Designing a minibinder against an N-acetylgalactosamine-specific PTS IIA component

How does a small helical protein grip a surface where polar loops, hydrophobic side chains and lysines lie side by side? Covering the hydrophobic parts is generally rewarding, but any polar group that loses its water needs a new partner. That was the problem posed by our target, the N-acetylgalactosamine-specific IIA component of a phosphotransferase system (PTS) from Bacillota. Every structure and every change in binding here came from prediction, not measurement.

The target sequence was: MTGIIISGHGHFAAGINSVIELVVGKQDKIGVVNFLESDSTDLLYKKLTSQVKELDCDSYLIFTDLPGGSPFKESVKLSLEIENCEVITGTNVPMILEIIFKLEDLSLTDLKNQALKIGKKQILAFEVKENTNKAENKIKDGI

The starting binder, 65 residues long, was: SDAHLTDREKQQRNIREFLEAMAQAKNPESDDPEVPGSAGAVFKAFVEKTLRDIEEEKEEKARQQ

Co-folded model of the target and the binder:
């Protein structure tokens, strides 16, 4: 069983979890660790270790907001001190939704790779077809 | 050396440096860390720096004991 921990600046972690809960309901295997303006990095690390203990899983996948931020660095530090712990940064909601119902069925490595794959694939922008093609077709028909 | 920076100042610089390195990546569409100038190569270099920083902090704490 893999546990999920979300950690980021301000209310990033709570915000991501609120979307997960709205879309798929409350998830007992998600730990939320905010890094608030008042928090020290020592307190942040303690919050992370407390979530590992509270979730009591065989493995952990930690999702952080920004490379170089304290949530990322402290999560990497934790991943070096416990077995079966991996870290993803640049987190978006699709990463977690992809794997949330697979936590018992897949290995930690497979969960990580699937989260990364879908997270990248679902970064999309709305696009309007270029008017150049429509204008060219109109000119051909009008001539 | 970073001796004069708080933890928050260090992370702000690290975030900024990563974002700048990624913006300057010459092959940003590739995630392959073996491709020069790729997003993967930029992130690999950043992880290596992060691991060195963690090890230096561990060594500093050991010297203070």
């Amino acid at each position: 069983m893999t546990g999920i921990i979300i950690s980021g600046h301000g209310h990033f972690a709570a915000g991501i979890n609120s979307v997960i809960e709205l879309v798929v309901g409350k998830q007992d295997k998600i730990g939320v660790v905010n890094f608030l303006e008042s928090d020290s990095t020592d307190l942040l690390y303690k919050k992370l270790t407390s979530q590992v203990k509270e979730l009591d899983c065989d493995s952990y996948l930690i999702f952080t907001d920004l490379p170089g931020g304290s949530p990322f660095k402290e999560s990497v530090k934790l991943s070096l001190e416990i077995e079966n712990c991996e870290v993803i940064t640049g987190t978006n909601v699709p990463m977690i939704l992809e794997i949330i119902f697979k936590l018992e069925d897949l290995s930690l490595t497979d969960l990580k790779n699937q989260a990364l794959k879908i997270g990248k694939k679902q970064i999309l922008a709305f696009e309007v077809k270029e008017n150049t093609n429509k204008a060219e077709n109109k000119i051909k028909d009008g001539i | 050396s970073d001796a004069h920076l708080t933890d928050r100042e260090k992370q702000q610089r690290n975030i900024r440096e990563f974002l700048e390195a990624m913006a300057q990546a010459k092959n940003p569409e590739s995630d392959d860390p073996e491709v020069p100038g790729s997003a993967g190569a930029v992130f690999k270099a950043f992880v290596e720096k992060t691991l060195r920083d963690i090890e230096e902090e561990k060594e500093e704490k050991a010297r203070q004991q």

The binder met the target with two helices. On the first, Asp7, Arg8 and Gln11 made hydrogen bonds, while Ile15 and Phe18 lay along the target loop running from Leu66 to Gly69. On the second, Phe43, Phe46 and Thr50 gathered around the target's Phe72, with Leu51, Ile54 and Glu57 farther along the same target helix. Between the binder's helices, Asp31 reached the target's Lys120.

Each variant was built on, and compared with, the best design so far, which I will call the reference. At first, that was the starting binder.

Variant 1. Looking at p.Gln11Tyr, p.Phe46Leu and p.Leu51Trp together, the predicted binding verdict was strongly unfavorable. Gln11 had hydrogen-bonded to the target's His9 and Ser70, whereas tyrosine merely leaned against Gly69 and Lys73. On the second helix, Leu46 kept the old partners, but Trp51 lost touch with the target's Leu80. The missing hydrogen bonds were a plausible cause, although the blame could not be divided among the mutations.

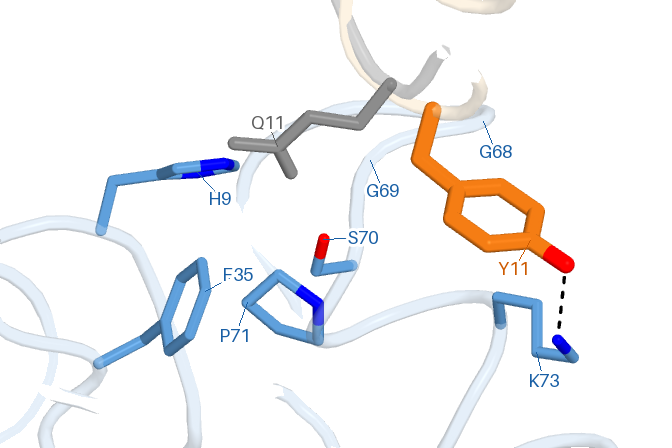
The p.Gln11Tyr mutation near target His9, Gly69, Ser70 and Lys73, with the old side chain gray, the new one orange and target residues blue. Each close-up shows one of several predicted models, with close polar atoms joined by dashes; a bond that most other predictions lack is treated as absent in the text.

Variant 2. For p.Gln11Ala alone, the model expected binding to fall. Alanine still touched the target's Gly69, but a methyl group had no way to hydrogen-bond with His9 or Ser70. This suggested that those polar contacts were worth having, and the reference kept its glutamine.

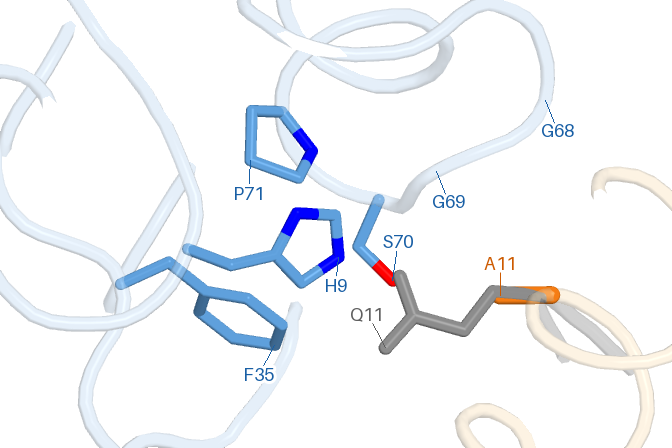
The p.Gln11Ala mutation beside target His9, Gly69 and Ser70.

Variant 3. With p.Arg8Met, p.Ile15Asp and p.Phe43His, the modelled association with the target seemed to deteriorate sharply. Arg8 had bonded to the target backbone at Leu36, Glu37 and Asp39, Ile15 had covered its Leu66, Gly68 and Gly69, and Phe43 had met its Phe72 and Thr89. The mutated binder could not be placed reliably, so there were no new contacts to read. Removing hydrogen-bond donors while making hydrophobic positions polar was probably too much at once.

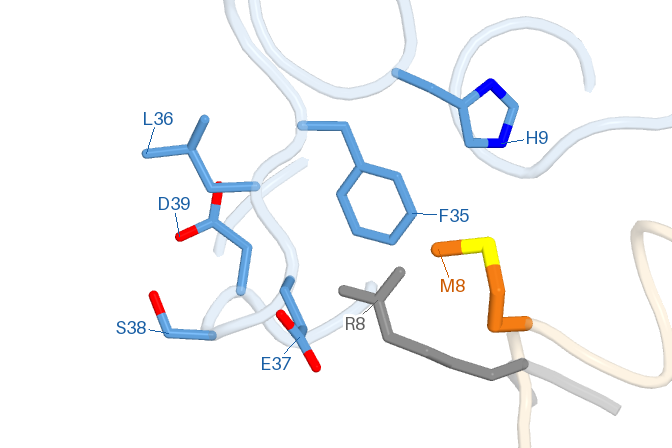
The p.Arg8Met mutation near target Phe35, Leu36, Glu37 and Asp39.

Variant 4. For p.Gln24Lys, p.Phe46Met and p.Glu48Pro, the computed verdict on binding was unfavorable. Binder positions 24 and 48 made no lasting contact before or after, and Met46 retained the target's Pro67, Gly68 and Phe72. Farther along, however, Leu51 and Ile54 let go of the target's Leu80. Proline lacks the backbone hydrogen a helix needs, so it may have distorted the second helix, though its effect was not isolated.

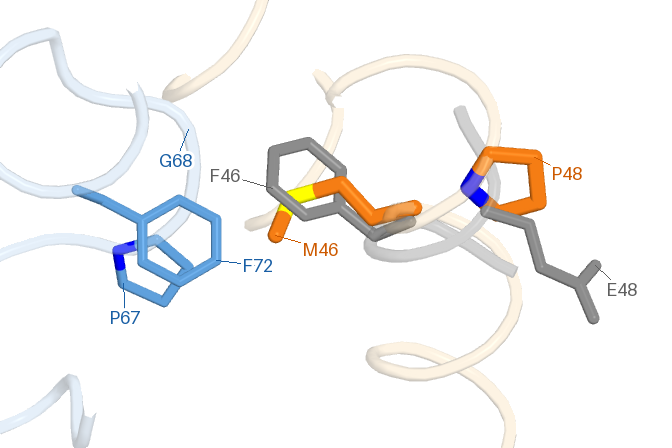
The p.Phe46Met and p.Glu48Pro mutations, with target Pro67, Gly68 and Phe72.

Variant 5. For p.Asp31Leu, in the binder's connecting loop, binding was expected to weaken. Aspartate had formed a salt bridge with the target's Lys120. Leucine could rest against that lysine but offered nothing to its charge, and nonpolar contact was apparently a poor substitute.

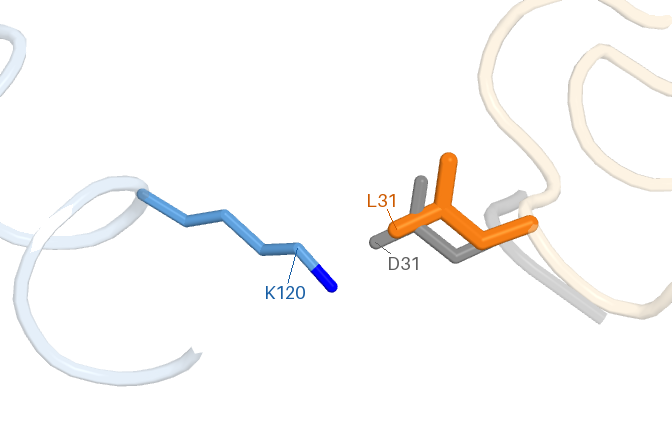
The p.Asp31Leu mutation next to target Lys120.

Variant 6. With p.Gln11Asp, the predicted association improved. Aspartate preserved the hydrogen bonds to the target's His9 and Ser70, including the Ser70 backbone, while giving up contact with Gly69. Nearby, the binder's Asp7 gained a bond to the backbone of target Thr41, and Arg8 left target Phe35. A short, charged acceptor probably suited this cluster of donors better than a longer, neutral amide. This variant became the reference.

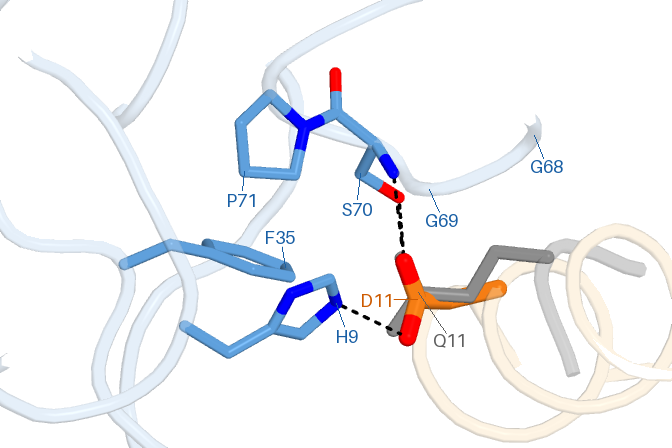
The p.Gln11Asp mutation among target His9, Phe35, Gly69 and Ser70.

Variant 7. Looking at p.Phe18Tyr, p.Ile54Glu and p.Glu57Tyr, the predicted verdict was unfavorable. Tyr18 stayed on the target's Pro67. Ile54, however, had spanned the target's Lys73, Val76, Lys77 and Leu80, of which glutamate kept only Lys77, and Tyr57 abandoned the salt bridge to Lys73. Those second-helix losses seemed the likeliest explanation, but their shares could not be separated.

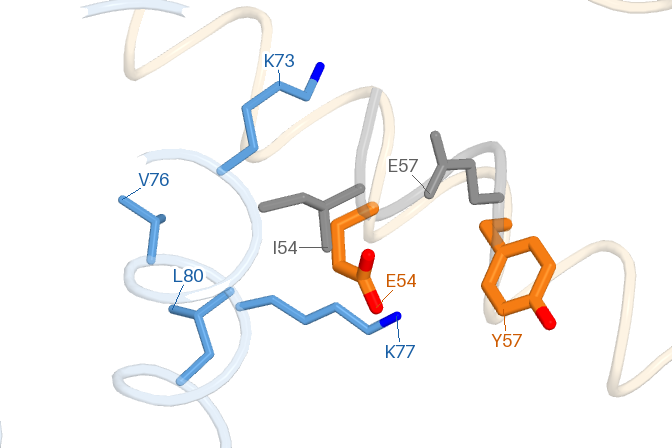
The p.Ile54Glu and p.Glu57Tyr mutations opposite target Lys73, Val76, Lys77 and Leu80.

Variant 8. For p.Asp11Lys, the model expected binding to fall steeply. Lysine still hydrogen-bonded to the target's Ser70, but no longer to its backbone or to His9, and the binder's Asp7 came away from target Thr41 altogether. A long, positive donor had replaced a compact acceptor, and the mismatch appeared to spread to the neighboring helical turn.

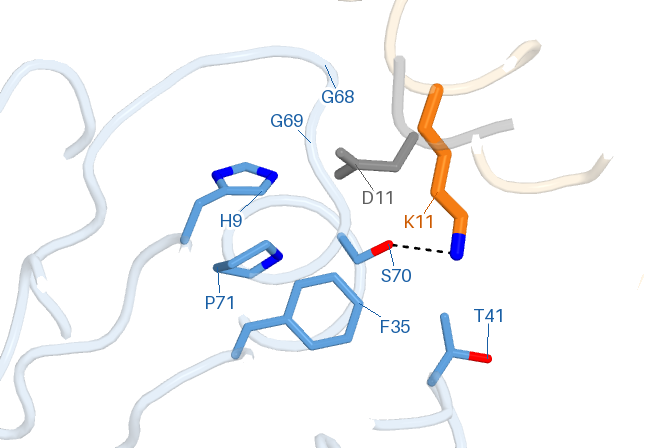
The p.Asp11Lys mutation near target His9, Thr41 and Ser70.

Variant 9. With p.Asp31Glu, the computed association seemed to hold. The salt bridge to the target's Lys120 survived, although the binder's Ile54 lost contact with target Leu80. Set beside the leucine result, this suggested that charge mattered more than exact length at position 31. The reference retained aspartate.

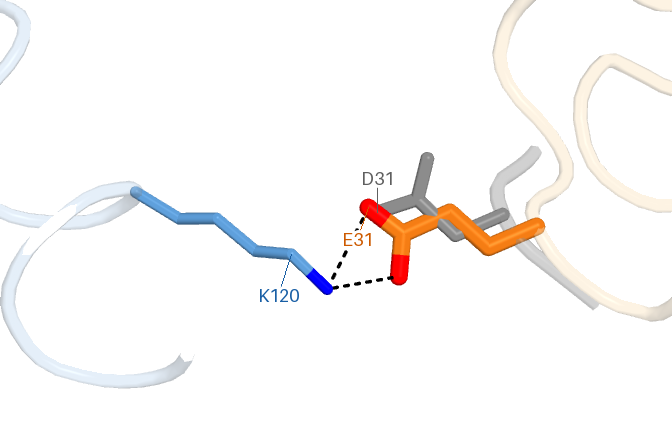
The p.Asp31Glu mutation beside target Lys120.

Variant 10. Taking p.Phe18Tyr by itself, the predicted binding verdict was neutral. Either ring lay against the target's Pro67, and the added hydroxyl found no target partner. Phenylalanine stayed, and suspicion for variant 7 fell more firmly on the mutations at positions 54 and 57.

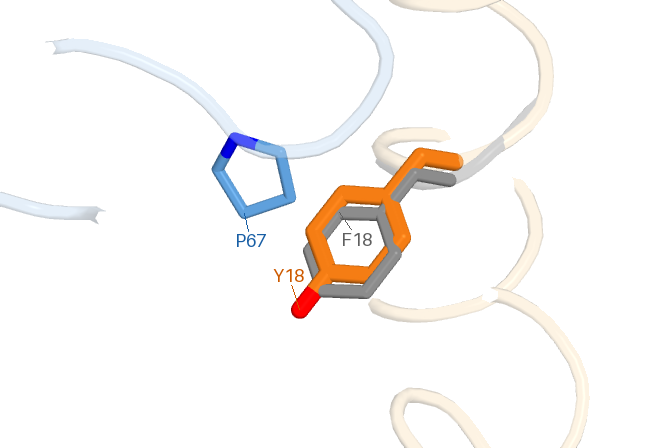
The p.Phe18Tyr mutation against target Pro67.

Variant 11. For p.Phe46Met alone, the model expected binding to rise. Methionine met the same target residues as phenylalanine: Pro67, Gly68 and Phe72. The binder's Thr50 gained contact with that Phe72, while Asn14 lost contact with Gly68. A flexible side chain may have fitted this junction of loop and helix more comfortably than a rigid ring, though the contacts did not settle the matter. Met46 joined Asp11 in the reference, and you can see how its companions in variant 4 had probably masked a useful mutation.

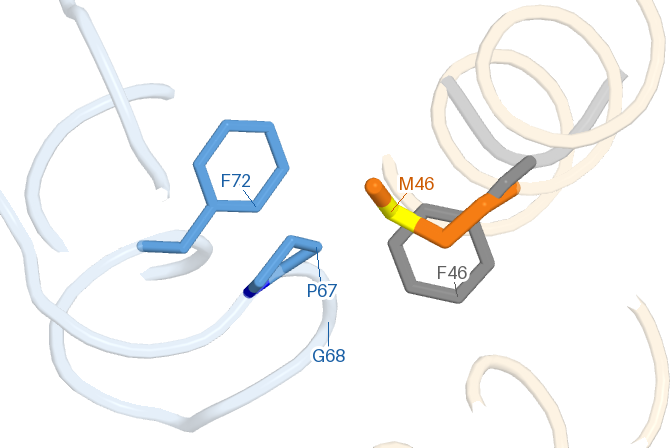
The p.Phe46Met mutation beside target Pro67, Gly68 and Phe72.

Variant 12. With p.Thr50Val, the modelled association stayed about the same. Exchanging a hydroxyl for a methyl preserved contact with the target's Phe72 and Lys73 and added Val76. That looked chemically sensible, but the extra contact brought no clear predicted gain, so the mutation was not carried forward from this variant.

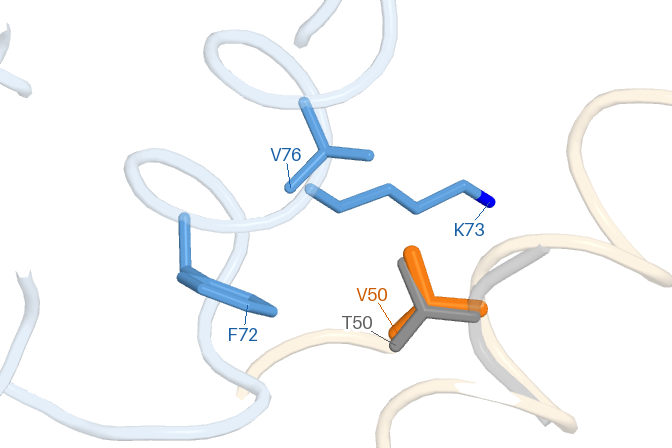
The p.Thr50Val mutation facing target Phe72, Lys73 and Val76.

Variant 13. Looking at p.Asp11Ser, the computed verdict was unfavorable. Serine maintained the hydrogen bonds to the target's His9 and Ser70, backbone included, so the partners alone did not explain the decline. A neutral hydroxyl may simply have made weaker bonds than a carboxylate, a reading that also fitted aspartate's advantage over glutamine.

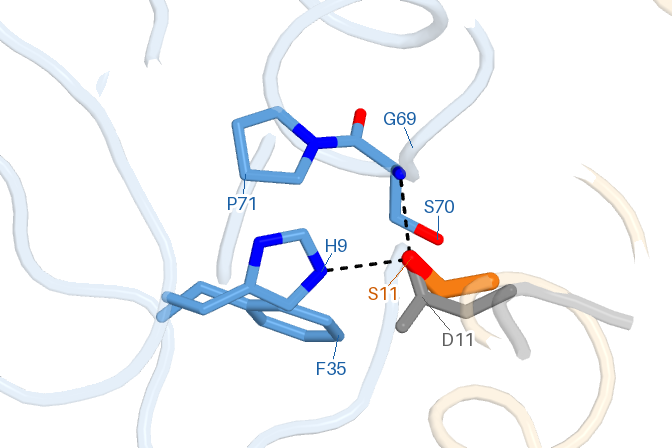
The p.Asp11Ser mutation near target His9 and Ser70.

Variant 14. For p.Ala3Ser, binding was expected to hold. Neither side chain engaged the target from this loop near the binder's amino terminus. The binder's Arg8 lost a salt bridge to target Glu37 at no evident cost, and the reference stood.

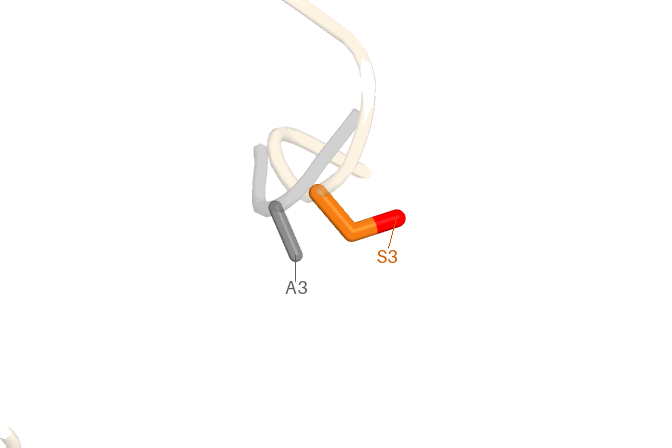
The p.Ala3Ser mutation, with no target residue near enough to be drawn.

Variant 15. With p.Lys10Arg, the predicted association seemed unchanged. Although position 10 sat next to Asp11 on the binder's first helix, neither residue there made a persistent target contact. One positive side chain replaced another, and the reference kept lysine.

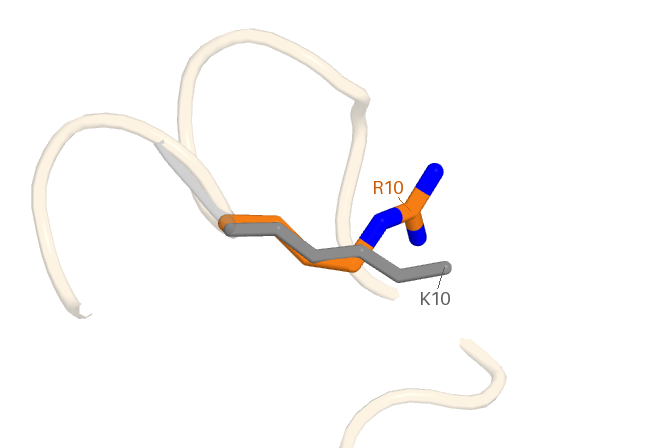
The p.Lys10Arg mutation, with no target residue within drawing distance.

Variant 16. For p.Met46Phe, p.Val47Ile and p.Thr50Val together, the predicted verdict was strongly unfavorable. Phe46 kept methionine's partners, and Ile47 pressed on the target's Phe72, which valine had only grazed. Val50, meanwhile, scarcely reached the target's Phe72, Lys73 and Val76. Undoing the methionine presumably cost something, and larger side chains crowding around Phe72 may have held position 50 away. None of these mutations was retained.

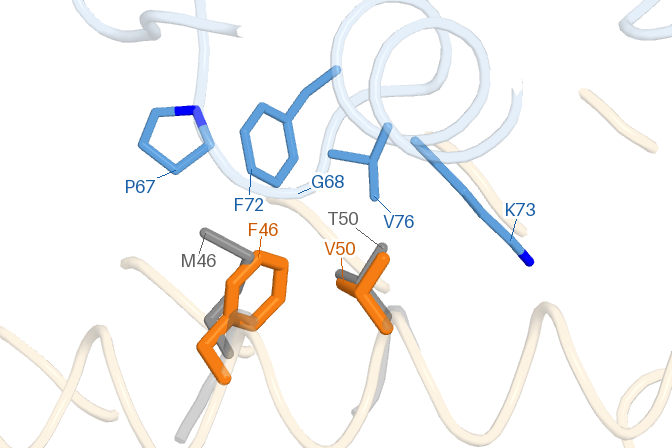
The p.Met46Phe and p.Thr50Val mutations, with target Pro67, Gly68, Phe72, Lys73 and Val76.

Variant 17. For p.Ala3Ser, p.Leu19Gln and p.Thr50Val, the model expected binding to rise. Val50 again added the target's Val76 to Phe72 and Lys73, while binder positions 3 and 19 had no stable target contact before or after. Remember that the serine and valine had each been neutral alone. The gain might therefore have come from Gln19, on the first helix, or from the combination, and the contacts could not tell us which. All three mutations entered the reference.

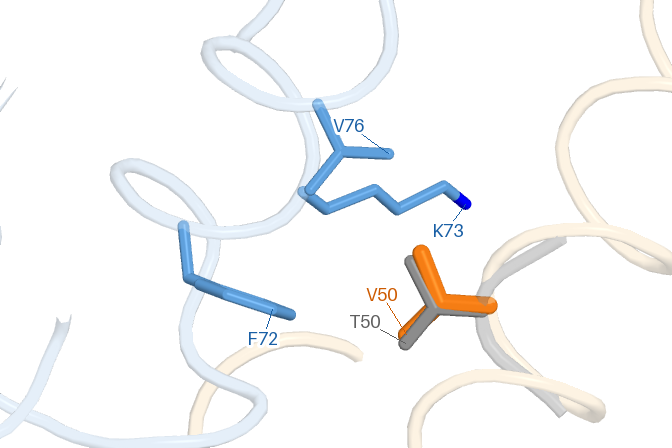
The p.Thr50Val mutation alongside target Phe72, Lys73 and Val76.

Variant 18. With p.Phe18Tyr, p.Ala45Glu and p.Asp53Glu, the computed association seemed to hold. Tyr18 remained on the target's Pro67, and position 45 stayed out of the interface. Glu53 formed a salt bridge with the target's Lys73, which the shorter aspartate had only brushed, but Val50 lost target Val76. These effects may have cancelled, or each may have been small. The reference was unchanged.

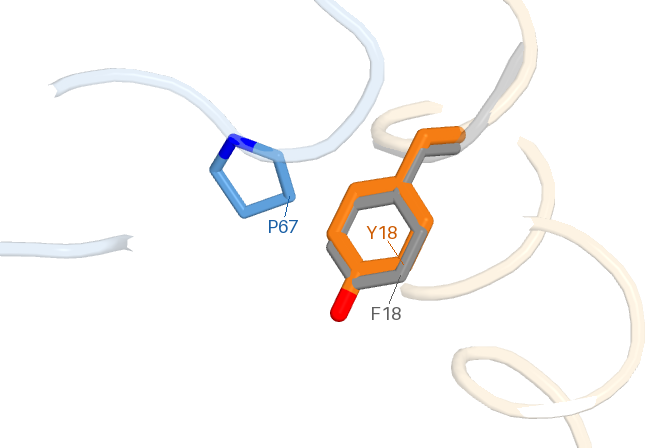
The p.Phe18Tyr mutation next to target Pro67.

Variant 19. Looking at p.Phe18Leu, the predicted binding verdict was unfavorable. Leucine still touched the target's Pro67, while the binder's Ile54 lost contact with target Lys73. Since tyrosine had been tolerated, the proline probably favored a flat aromatic face over a branched aliphatic chain. Phenylalanine stayed.

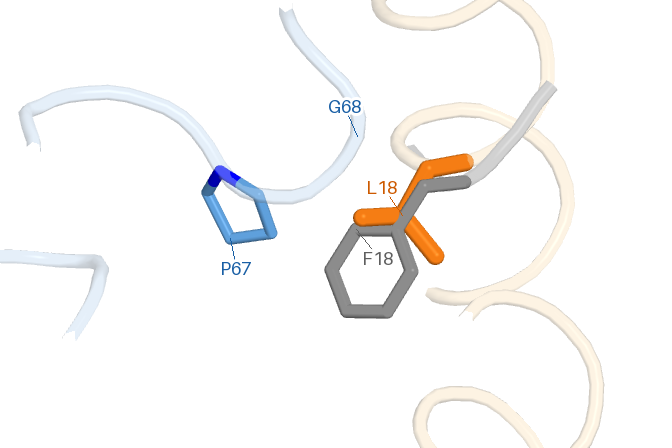
The p.Phe18Leu mutation near target Pro67 and Gly68.

The best design overall was variant 17, carrying p.Ala3Ser, p.Gln11Asp, p.Leu19Gln, p.Phe46Met and p.Thr50Val. It was predicted to bind far better than the starting binder, and its interface was modelled with confidence.

Its sequence was: SDSHLTDREKDQRNIREFQEAMAQAKNPESDDPEVPGSAGAVFKAMVEKVLRDIEEEKEEKARQQ

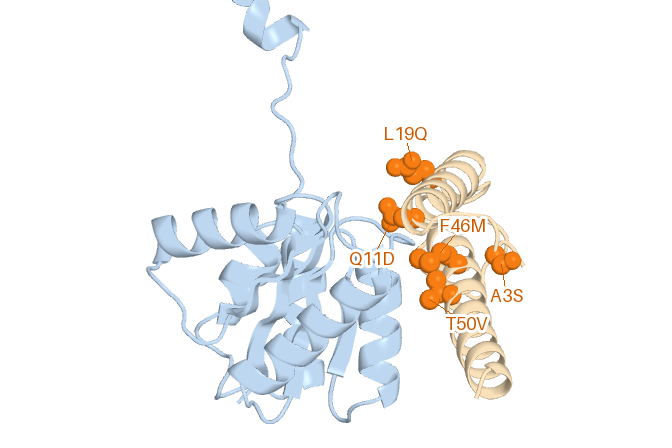
The whole final complex, with the target pale blue, the binder pale orange and the side chains that differ from the start as orange spheres.

So what did this target want from a binder? At the polar end of the site, the predictions favored a short, negative acceptor, Asp11, facing the target's His9 and Ser70. Alongside it, the binder's Asp7 bonded to target Thr41, and Arg8 to the backbone of target Leu36 and Glu37. The predictions also favored an aromatic ring at binder position 18 against Pro67, and either acidic residue at position 31 opposite Lys120.

Around the target's Phe72, they favored flexible Met46, flanked by Phe43 and a compact valine or threonine at position 50. Hydrophobic Ile15 and Ile54, and Glu57 paired with the target's Lys73, completed the interface, although these, like Arg8 and Phe43, were only ever mutated in groups.

The predictions argued against a neutral or, above all, a positive residue in place of Asp11, against leucine at position 18, and against removing the charge at position 31. With less certainty, they also discouraged charges at the hydrophobic contacts, proline within the second helix and extra bulk around the target's Phe72.